# Tuning a nanobody against a Burkholderia DUF3717 protein

The target is a DUF3717 domain-containing protein from the Burkholderia cepacia complex, possibly just one domain of it: MIYSIGEVETAINIWRNRLESGDDAALCAPARALAEPYGLMVYEGRDTISDHEMTAKAREAMAVLVA

The starting binder is a 126-residue nanobody (VHH): QVQLVESGGGPVEAGGSLRLSCAASGRDINNYIIAWFRQAPGKEREFLSVLFFDTGIASIADSVKGRFTMSRDPAKITVYLQMNGLKPEDTAVYYCAAAEFRRDGGYSSGRPEVDWGQGTQVTVSS

Predicted starting complex, target first:
């Protein structure tokens, strides 16, 4: 799978919207897993990322798009 | 645009600690991601960490995990990089960067614009 930066951003938003409390760090894990790939795309100027470039946790977190 | 000013760099002995600050101004950064990078002479810029300002959710690059942590203070509109166990190879100019993260869903077909700070020098002596 190849994801656009917009798709990664959308996945992060879905997970963060599920995580209302700042005290619920365990529910933040999927958003945290996507933070590094998203940051690298933003700051290194990348428009796409392959699932092969993601950790297993990041790949699992992207499944939220297929709801 | 977001204006970013790094501070807290300087000389430090190996094994020491420093806390870098990145103070933001110019607009509300609540919906921004803030990142730390560093660049040593003759090397490519290296990603260190990223943080969502509104929640404090952060990720740290494996190369510095366990030694560096990232945090923020919403009241001061500032993010921090706590650096422990410093080594001579950590010598670099450290930069913070900011980009908007769109909470209403990523409609953009491209990446957000990035604002960079001017950098602060960290020099670790053996």
């Amino acid at each position: 799978m190849i994801y656009s930066i917009g798709e990664v951003e959308t996945a992060i938003n879905i997970w963060r919207n599920r995580l209302e409390s700042g005290d619920d760090a365990a529910l933040c894990a999927p958003a945290r897993a996507l933070a590094e790939p998203y940051g690298l795309m933003v700051y290194e100027g990348r428009d796409t990322i392959s699932d092969h470039e993601m950790t297993a946790k990041a790949r699992e977190a992207m499944a939220v798009l297929v709801a | 645009q977001v204006q970013l000013v790094e501070s807290g760099g300087g000389p430090v002995e190996a094994g020491g600690s420093l806390r870098l600050s990145c103070a933001a101004s110019g607009r509300d950064i609540n919906n921004y991601i803030i990142a730390w990078f560093r660049q040593a002479p003759g090397k490519e810029r290296e990603f260190l960490s990223v943080l969502f300002f509104d929640t404090g959710i952060a990720s740290i690059a494996d190369s510095v995990k366990g030694r560096f942590t990232m945090s923020r203070d919403p009241a001061k509109i500032t993010v921090y990089l706590q650096m422990n166990g410093l080594k001579p190879e950590d010598t670099a100019v450290y930069y913070c960067a900011a980009a908007e993260f769109r909470r209403d869903g990523g409609y953009s077909s491209g990446r957000p614009e990035v604002d960079w700070g001017q950098g602060t020098q960290v020099t670790v002596s053996s």

The site is mostly helical. One stretch of the target presents E9, I12, N13, R16 and N17, and another runs from C28 through A35 and Y38 to Y43, followed by a loop carrying G45 and D47. The nanobody meets this surface with all three CDR loops and part of its framework. Residues are numbered sequentially along each chain, not by an antibody scheme.

Every structure and binding effect here is a computational prediction, with no experimental measurement behind it. Each mutant makes one swap in the current lead, the best design so far, and is compared with it.

## 1. I57L

With I57L in CDR2, the design ranks about the same. Isoleucine rests against target C28 and R32, and leucine keeps both while also reaching A31. The patch seems to accept either hydrophobic shape, and the starting design remains the current lead.

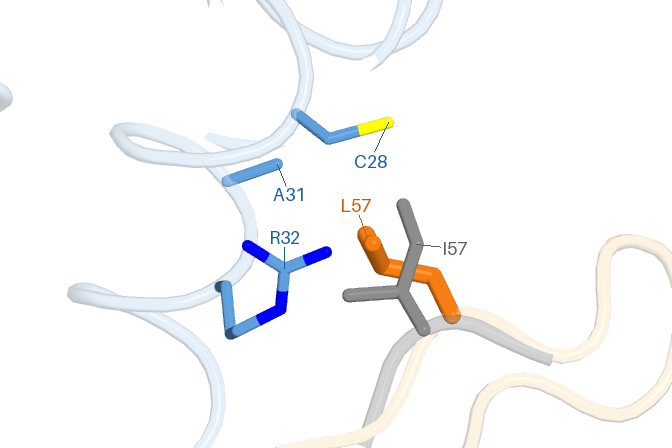
I57L beside target C28, A31 and R32, with the old side chain in gray, the new one in orange and target residues in blue. The close-ups each come from a single predicted structure, whose polar contacts are dashed; the description keeps to bonds found in a majority of the models.

## 2. I33T

I33T, in CDR1, makes the modelled interaction stronger. Isoleucine lies against target Y38 and Y43 and forms a backbone hydrogen bond with Y43. Threonine keeps that bond and the Y38 contact, and its side chain now hydrogen-bonds to Y43 too.

Elsewhere, binder F37 reaches target E44, while binder A97 loses its backbone bond to Y43. The likely benefit is that threonine offers a hydroxyl while keeping a branched shape for packing. This mutant becomes the current lead.

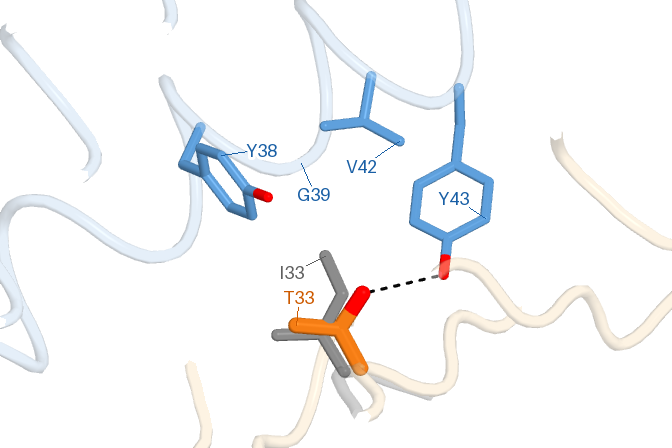
I33T with target Y38, G39, V42 and Y43.

## 3. V50A

The CDR2 swap V50A ranks worse. Valine touches the target's A35, whereas alanine makes no lasting contact. Trimming the side chain probably leaves a gap against the helix, so valine stays.

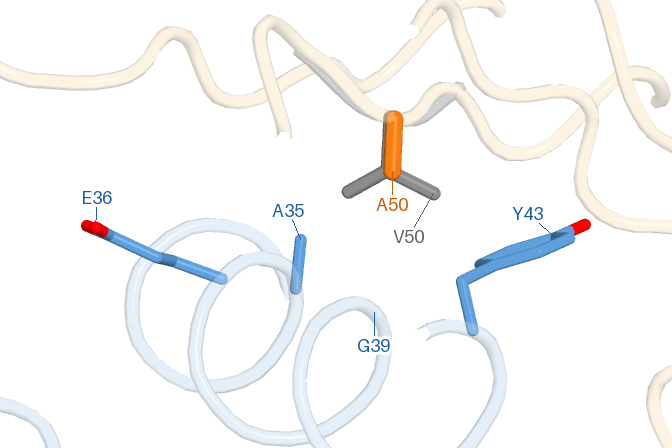
V50A with target A35, E36, G39 and Y43.

## 4. T55I

The modelled interaction gets stronger with T55I in CDR2. Threonine only grazes target R16, while isoleucine settles against it. Arginine has a hydrocarbon stem beneath its charged tip, which can make a good partner for a nonpolar side chain.

Binder R103 also gains hydrogen bonds to target N13 and N17, so some of the benefit may come through CDR3. I55 joins T33 in the current lead.

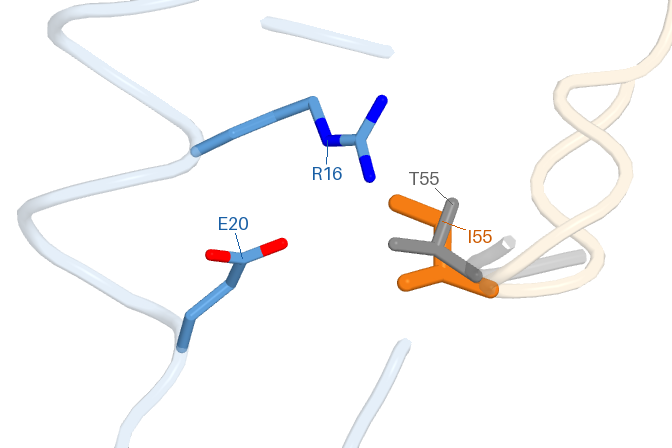
T55I near target R16 and E20.

## 5. T33G

T33G leaves the modelled interaction much weaker. Glycine keeps the backbone hydrogen bond to target Y43 but has no side chain to supply threonine's additional bond. Binder S59 also loses touch with target E36, and binder R103 loses its bond to N13.

The backbone bond alone appears insufficient, and glycine's flexibility may loosen CDR1 as well. T33 is kept.

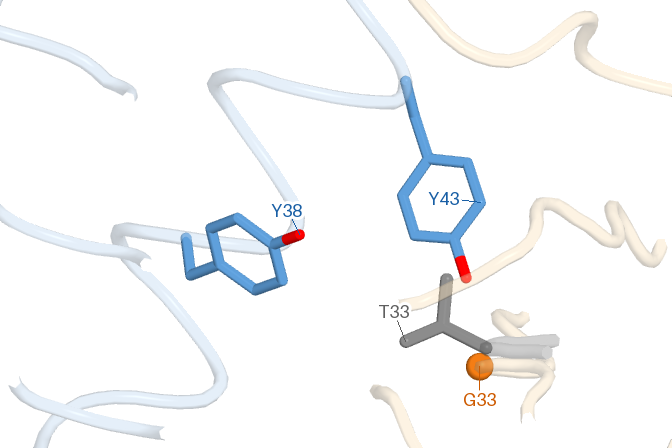
T33G with target Y38 and Y43.

## 6. I55L

Swapping in leucine, I55L, gives a design that ranks worse. Both isomers sit against target R16, but with leucine the bond from binder R103 to target N13 disappears. Hydrophobicity is apparently only part of the requirement, and isoleucine's particular shape may hold the neighbouring loops better. The lead keeps I55.

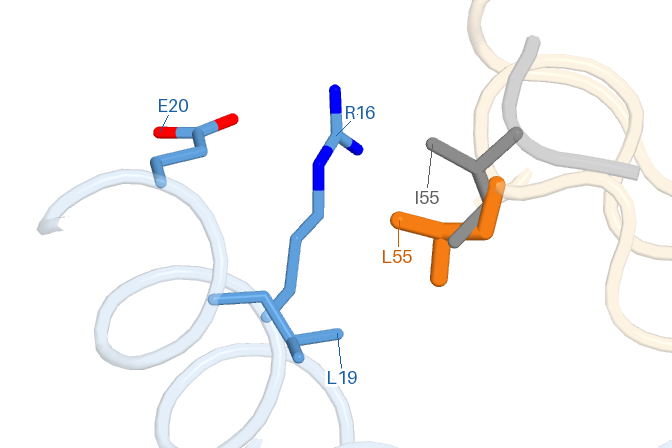
I55L near target R16, L19 and E20.

## 7. A35E

After A35E in the binder's CDR1, the modelled interaction is far weaker. Alanine fits against target Y43, whereas glutamate contacts G39 instead. Binder T33 loses its hydrogen bonds to Y43, and binder F37 loses target E44.

New contacts, including one from binder R45 to Y43, do not compensate. A long, charged side chain probably disrupts the close fit around the tyrosine, and the swap is dropped.

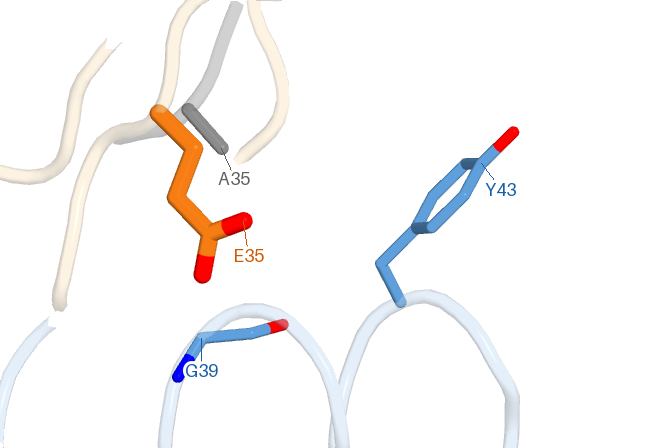
Binder A35E with target G39 and Y43.

## 8. A98E

A98E, in CDR3, ranks worse. Alanine and glutamate both only brush target Y43, so direct contact explains little. Further away, binder F52 and R111 pick up target Y38 and R46 respectively, but binder R103 loses its bonds to N13 and N17. The larger residue may be shifting the loop, and alanine stays.

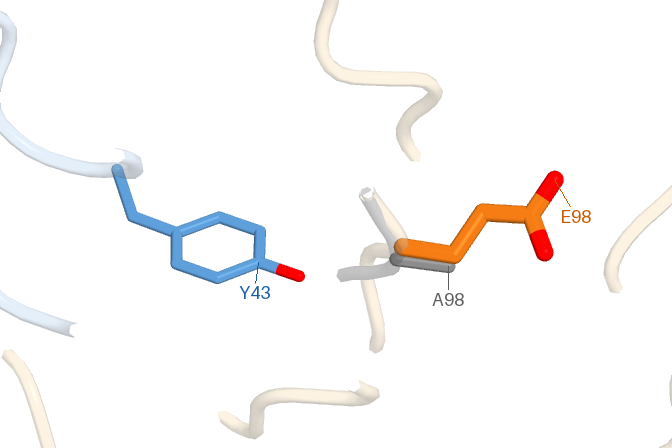
A98E beside target Y43.

## 9. D54K

Reversing a CDR2 charge with D54K sharply weakens the modelled interaction. Aspartate forms a salt bridge with target R16. Lysine puts a positive charge near that arginine and pairs with target D24 instead.

The neighbours move too: binder V50, I55 and I57 lose their contacts with target A35, R16 and C28, respectively. Repulsion plausibly displaces the loop, and the new salt bridge is not enough to offset it. D54 remains.

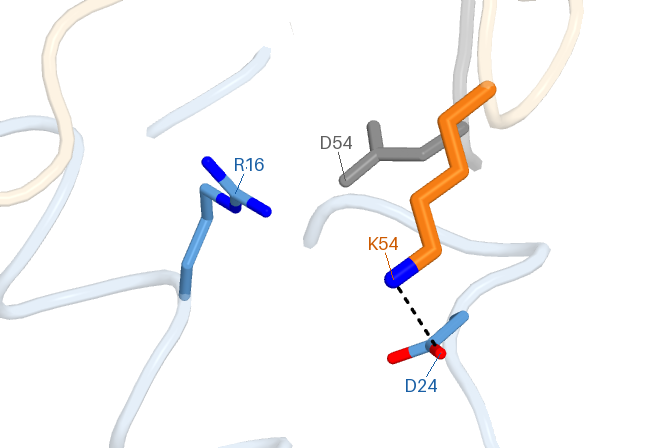
D54K with target R16 and D24.

## 10. V114K

With V114K in CDR3, the modelled interaction gets weaker. Valine nestles against target V42 and Y43, and lysine keeps those contacts while adding a hydrogen bond to the V42 backbone. One possible reason for the decline is that partly burying a flexible, charged side chain costs more than the bond returns. The lead is unchanged.

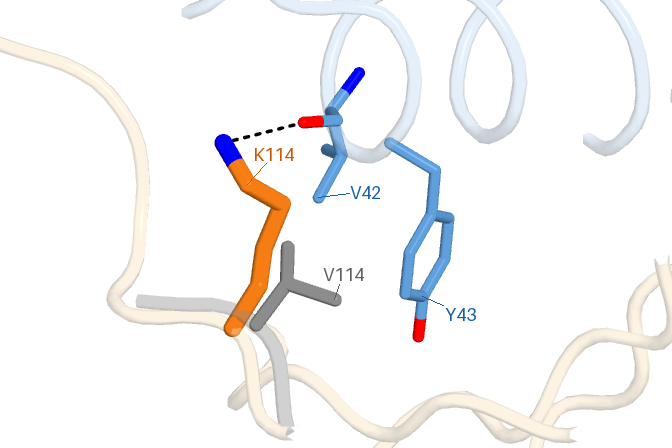
V114K against target V42 and Y43.

## 11. S59D

The mutant carrying S59D in CDR2 ranks worse. Serine touches target E36, and aspartate places a negative charge next to that already acidic residue. Repulsion is the likely cost, despite new contacts from binder I55 to target L19 and binder F101 to R16. Serine is retained.

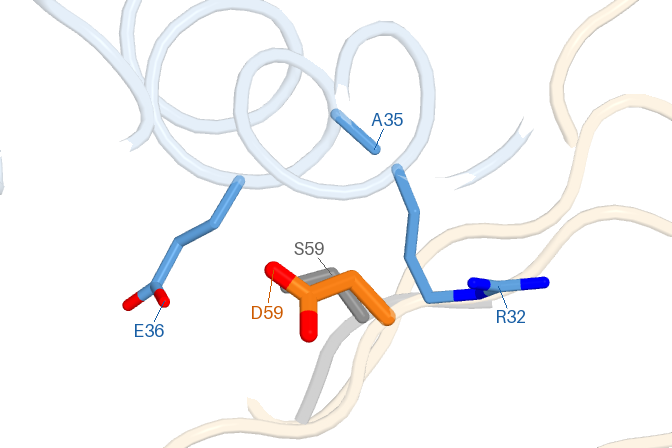
S59D near target R32, A35 and E36.

## 12. D104Q

D104Q, in CDR3, ranks better. Aspartate scarcely reaches target N13, and glutamine has no persistent target contact at all. Over in CDR2, binder A58 gains a backbone hydrogen bond with target R32, while S59 slips away from E36.

These contacts do not clearly explain the gain. Removing a charge may alter the loop's preferred shape or reduce repulsion from an acid-rich target. Q104 is carried into the current lead alongside T33 and I55.

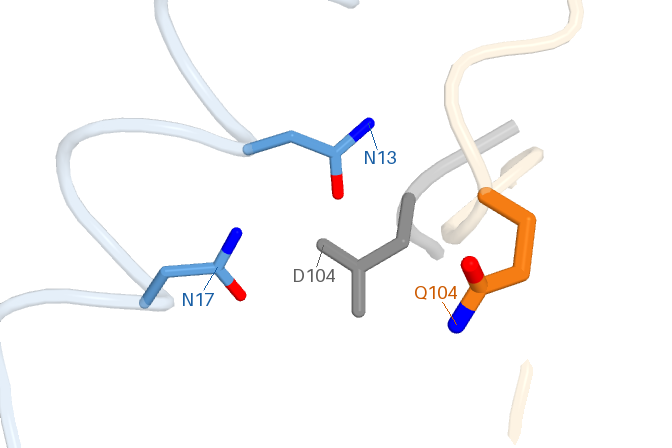
D104Q near target N13 and N17.

## 13. V50F

V50F makes the modelled interaction much weaker. Valine contacts target A35, and phenylalanine spreads further, onto Y38, G39 and Y43, while binder F37 loses E44. More contact need not mean a better fit, since the ring may crowd the helix.

With alanine also ranking worse, this space appears suited to a medium-sized side chain. Valine stays.

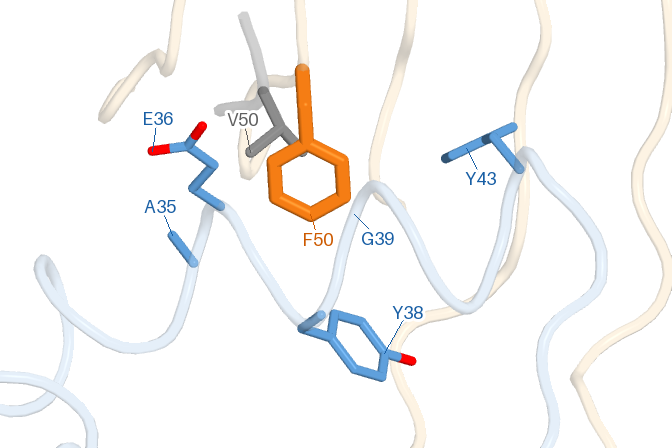
V50F with target A35, E36, Y38, G39 and Y43.

## 14. A98Q

A98Q ranks far worse. Like alanine, glutamine hardly touches target Y43. Binder G106 gains a backbone bond to target G6, but binder R103 again loses its hold on N13 and N17.

Neutral glutamine and charged glutamate both disturb the same bonds, which points to bulk more than charge. The lead keeps A98.

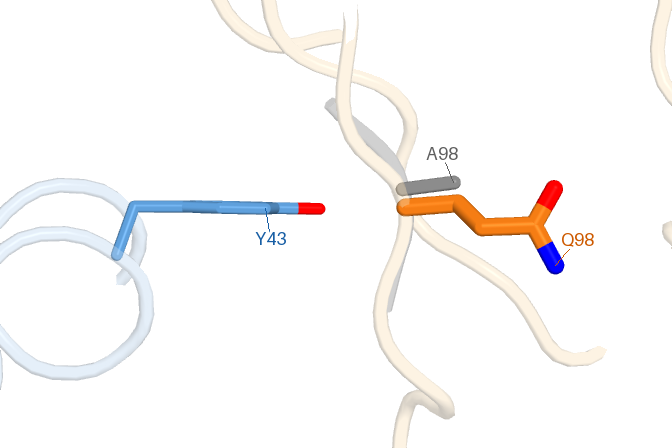
A98Q beside target Y43.

## 15. S59Y

A large drop in the modelled interaction follows S59Y. In the current lead, serine only skims target R32, A35 and E36. Tyrosine lies against E36 and hydrogen-bonds to it, and binder F47 reaches G39, but binder A58 loses its backbone bond to R32.

The ring may push this part of CDR2 out of place. Serine, both small and neutral, outranks tyrosine and aspartate and stays.

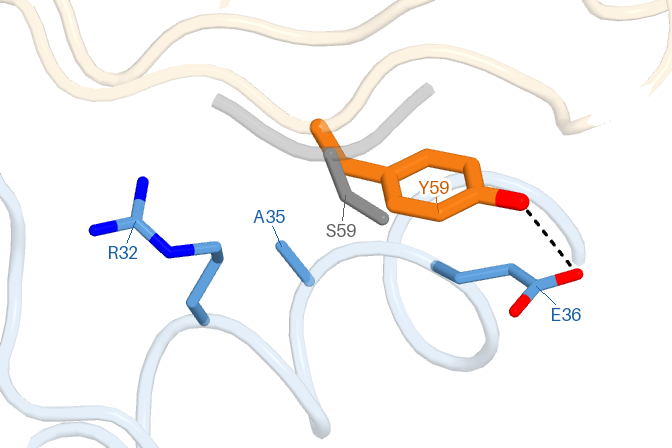
S59Y near target R32, A35 and E36.

## 16. R111D

The modelled interaction weakens with R111D in CDR3. Arginine rests on target I5 and G45, hydrogen-bonds to the G45 backbone and forms a salt bridge with D47. Aspartate holds none of these contacts, presumably because it is too short and carries the same charge as D47.

A new backbone bond from binder R102 to target E9 does not make up the difference, so R111 remains.

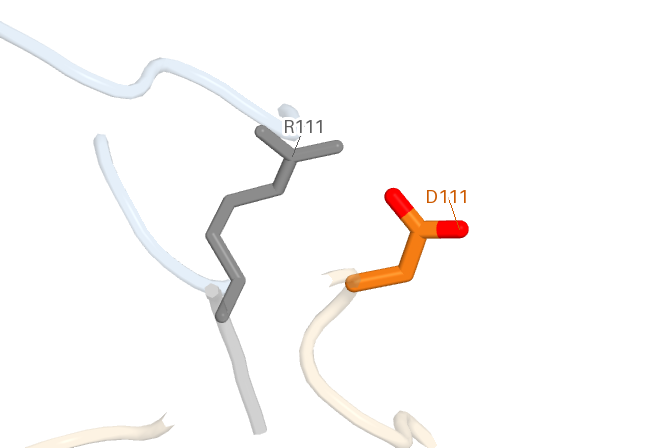
R111D, with the old binder laid onto the new pose and no target residue close enough to be drawn.

## 17. G105E

G105E, in CDR3, leaves the ranking essentially level. Glycine lightly touches target N13, and glutamate is just as marginal at T10. Binder Q104, Y107 and S108 gain contacts with target N13, T10 and E9, respectively. The loop seems able to rearrange without net benefit, and the swap is not carried forward.

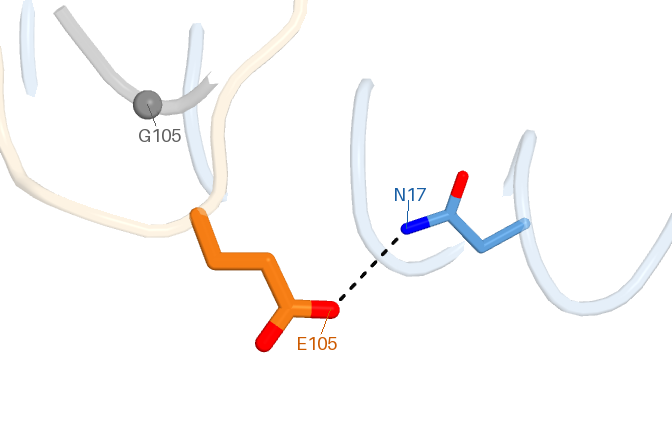
G105E near target N17.

## 18. D54S

With D54S, the design ranks much worse. Serine still hydrogen-bonds to target R16, but aspartate's salt bridge is gone. Binder A58 also loses its bond to target R32, though binder V50, S59 and F101 gain contacts.

Since both a neutral and a positive replacement fare poorly, the negative charge itself probably matters. D54 is kept.

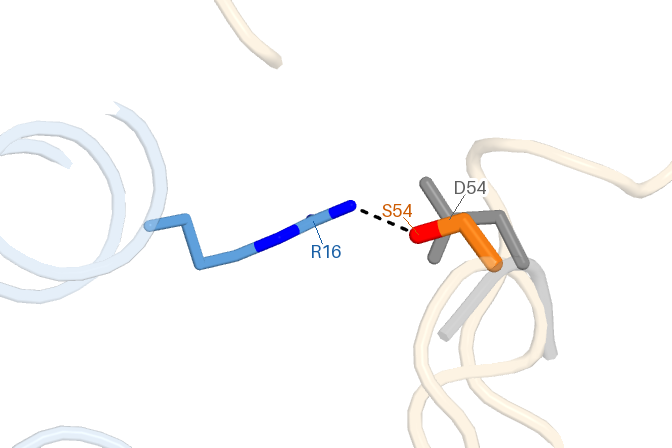
D54S beside target R16.

## 19. S109A

S109A, in CDR3, makes no appreciable difference to the modelled interaction. Neither serine nor alanine has a stable contact with the target, so the hydroxyl appears dispensable. The current lead stays as it is.

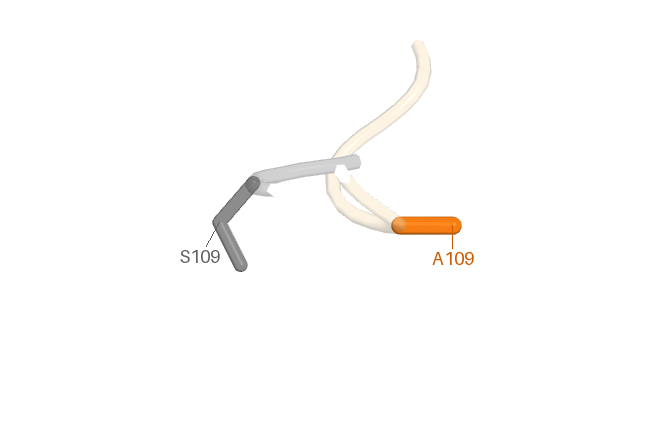
S109A, with the old binder laid onto the new pose and no target residue close enough to be drawn.

## The final design

The best design overall is mutant 12, which carries I33T, T55I and D104Q. It ranks far better than the starting nanobody, and its interface is predicted with confidence.

Its sequence is: QVQLVESGGGPVEAGGSLRLSCAASGRDINNYTIAWFRQAPGKEREFLSVLFFDIGIASIADSVKGRFTMSRDPAKITVYLQMNGLKPEDTAVYYCAAAEFRRQGGYSSGRPEVDWGQGTQVTVSS

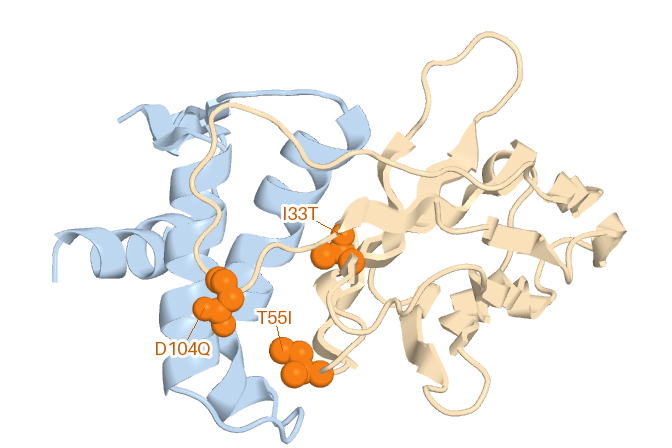
The final complex, with the target in pale blue, the binder in pale orange and the side chains that differ from the start as orange spheres.

## What this target wants from a binder

The predictions favor a close fit around target Y43, which is surrounded by binder T33, A35, F37, A97, A99, V114 and W116. Threonine is the best residue tried at 33, offering both packing and a hydrogen bond. Alanine at 35 and valine at 114 outrank their longer, charged replacements.

Target R16 is a second anchor, best served in these models by a negative charge at binder 54 and isoleucine at 55. Nearby, binder F101 covers target E9, I12, N13 and Y38, and binder R103 bonds to N13 and N17. Keeping alanine at binder 98 appears to protect those bonds. By the target's loop, a long, positive side chain at binder 111 suits G45 and D47.

Along the helix bearing target R32, A35 and E36, the predictions favor valine at binder 50, isoleucine or leucine at 57, and a small neutral residue at 59. Glutamine is preferred over aspartate at binder 104, for unclear reasons, while 105 and 109 tolerate the swaps tried.

The changes to avoid are placing like charges beside target R16 or E36, giving up either salt bridge, stripping the side chains at binder 33 or 50, and adding bulk at binder 35, 50, 59 or 98. In these models, an extra contact is often worth less than the fit it disturbs.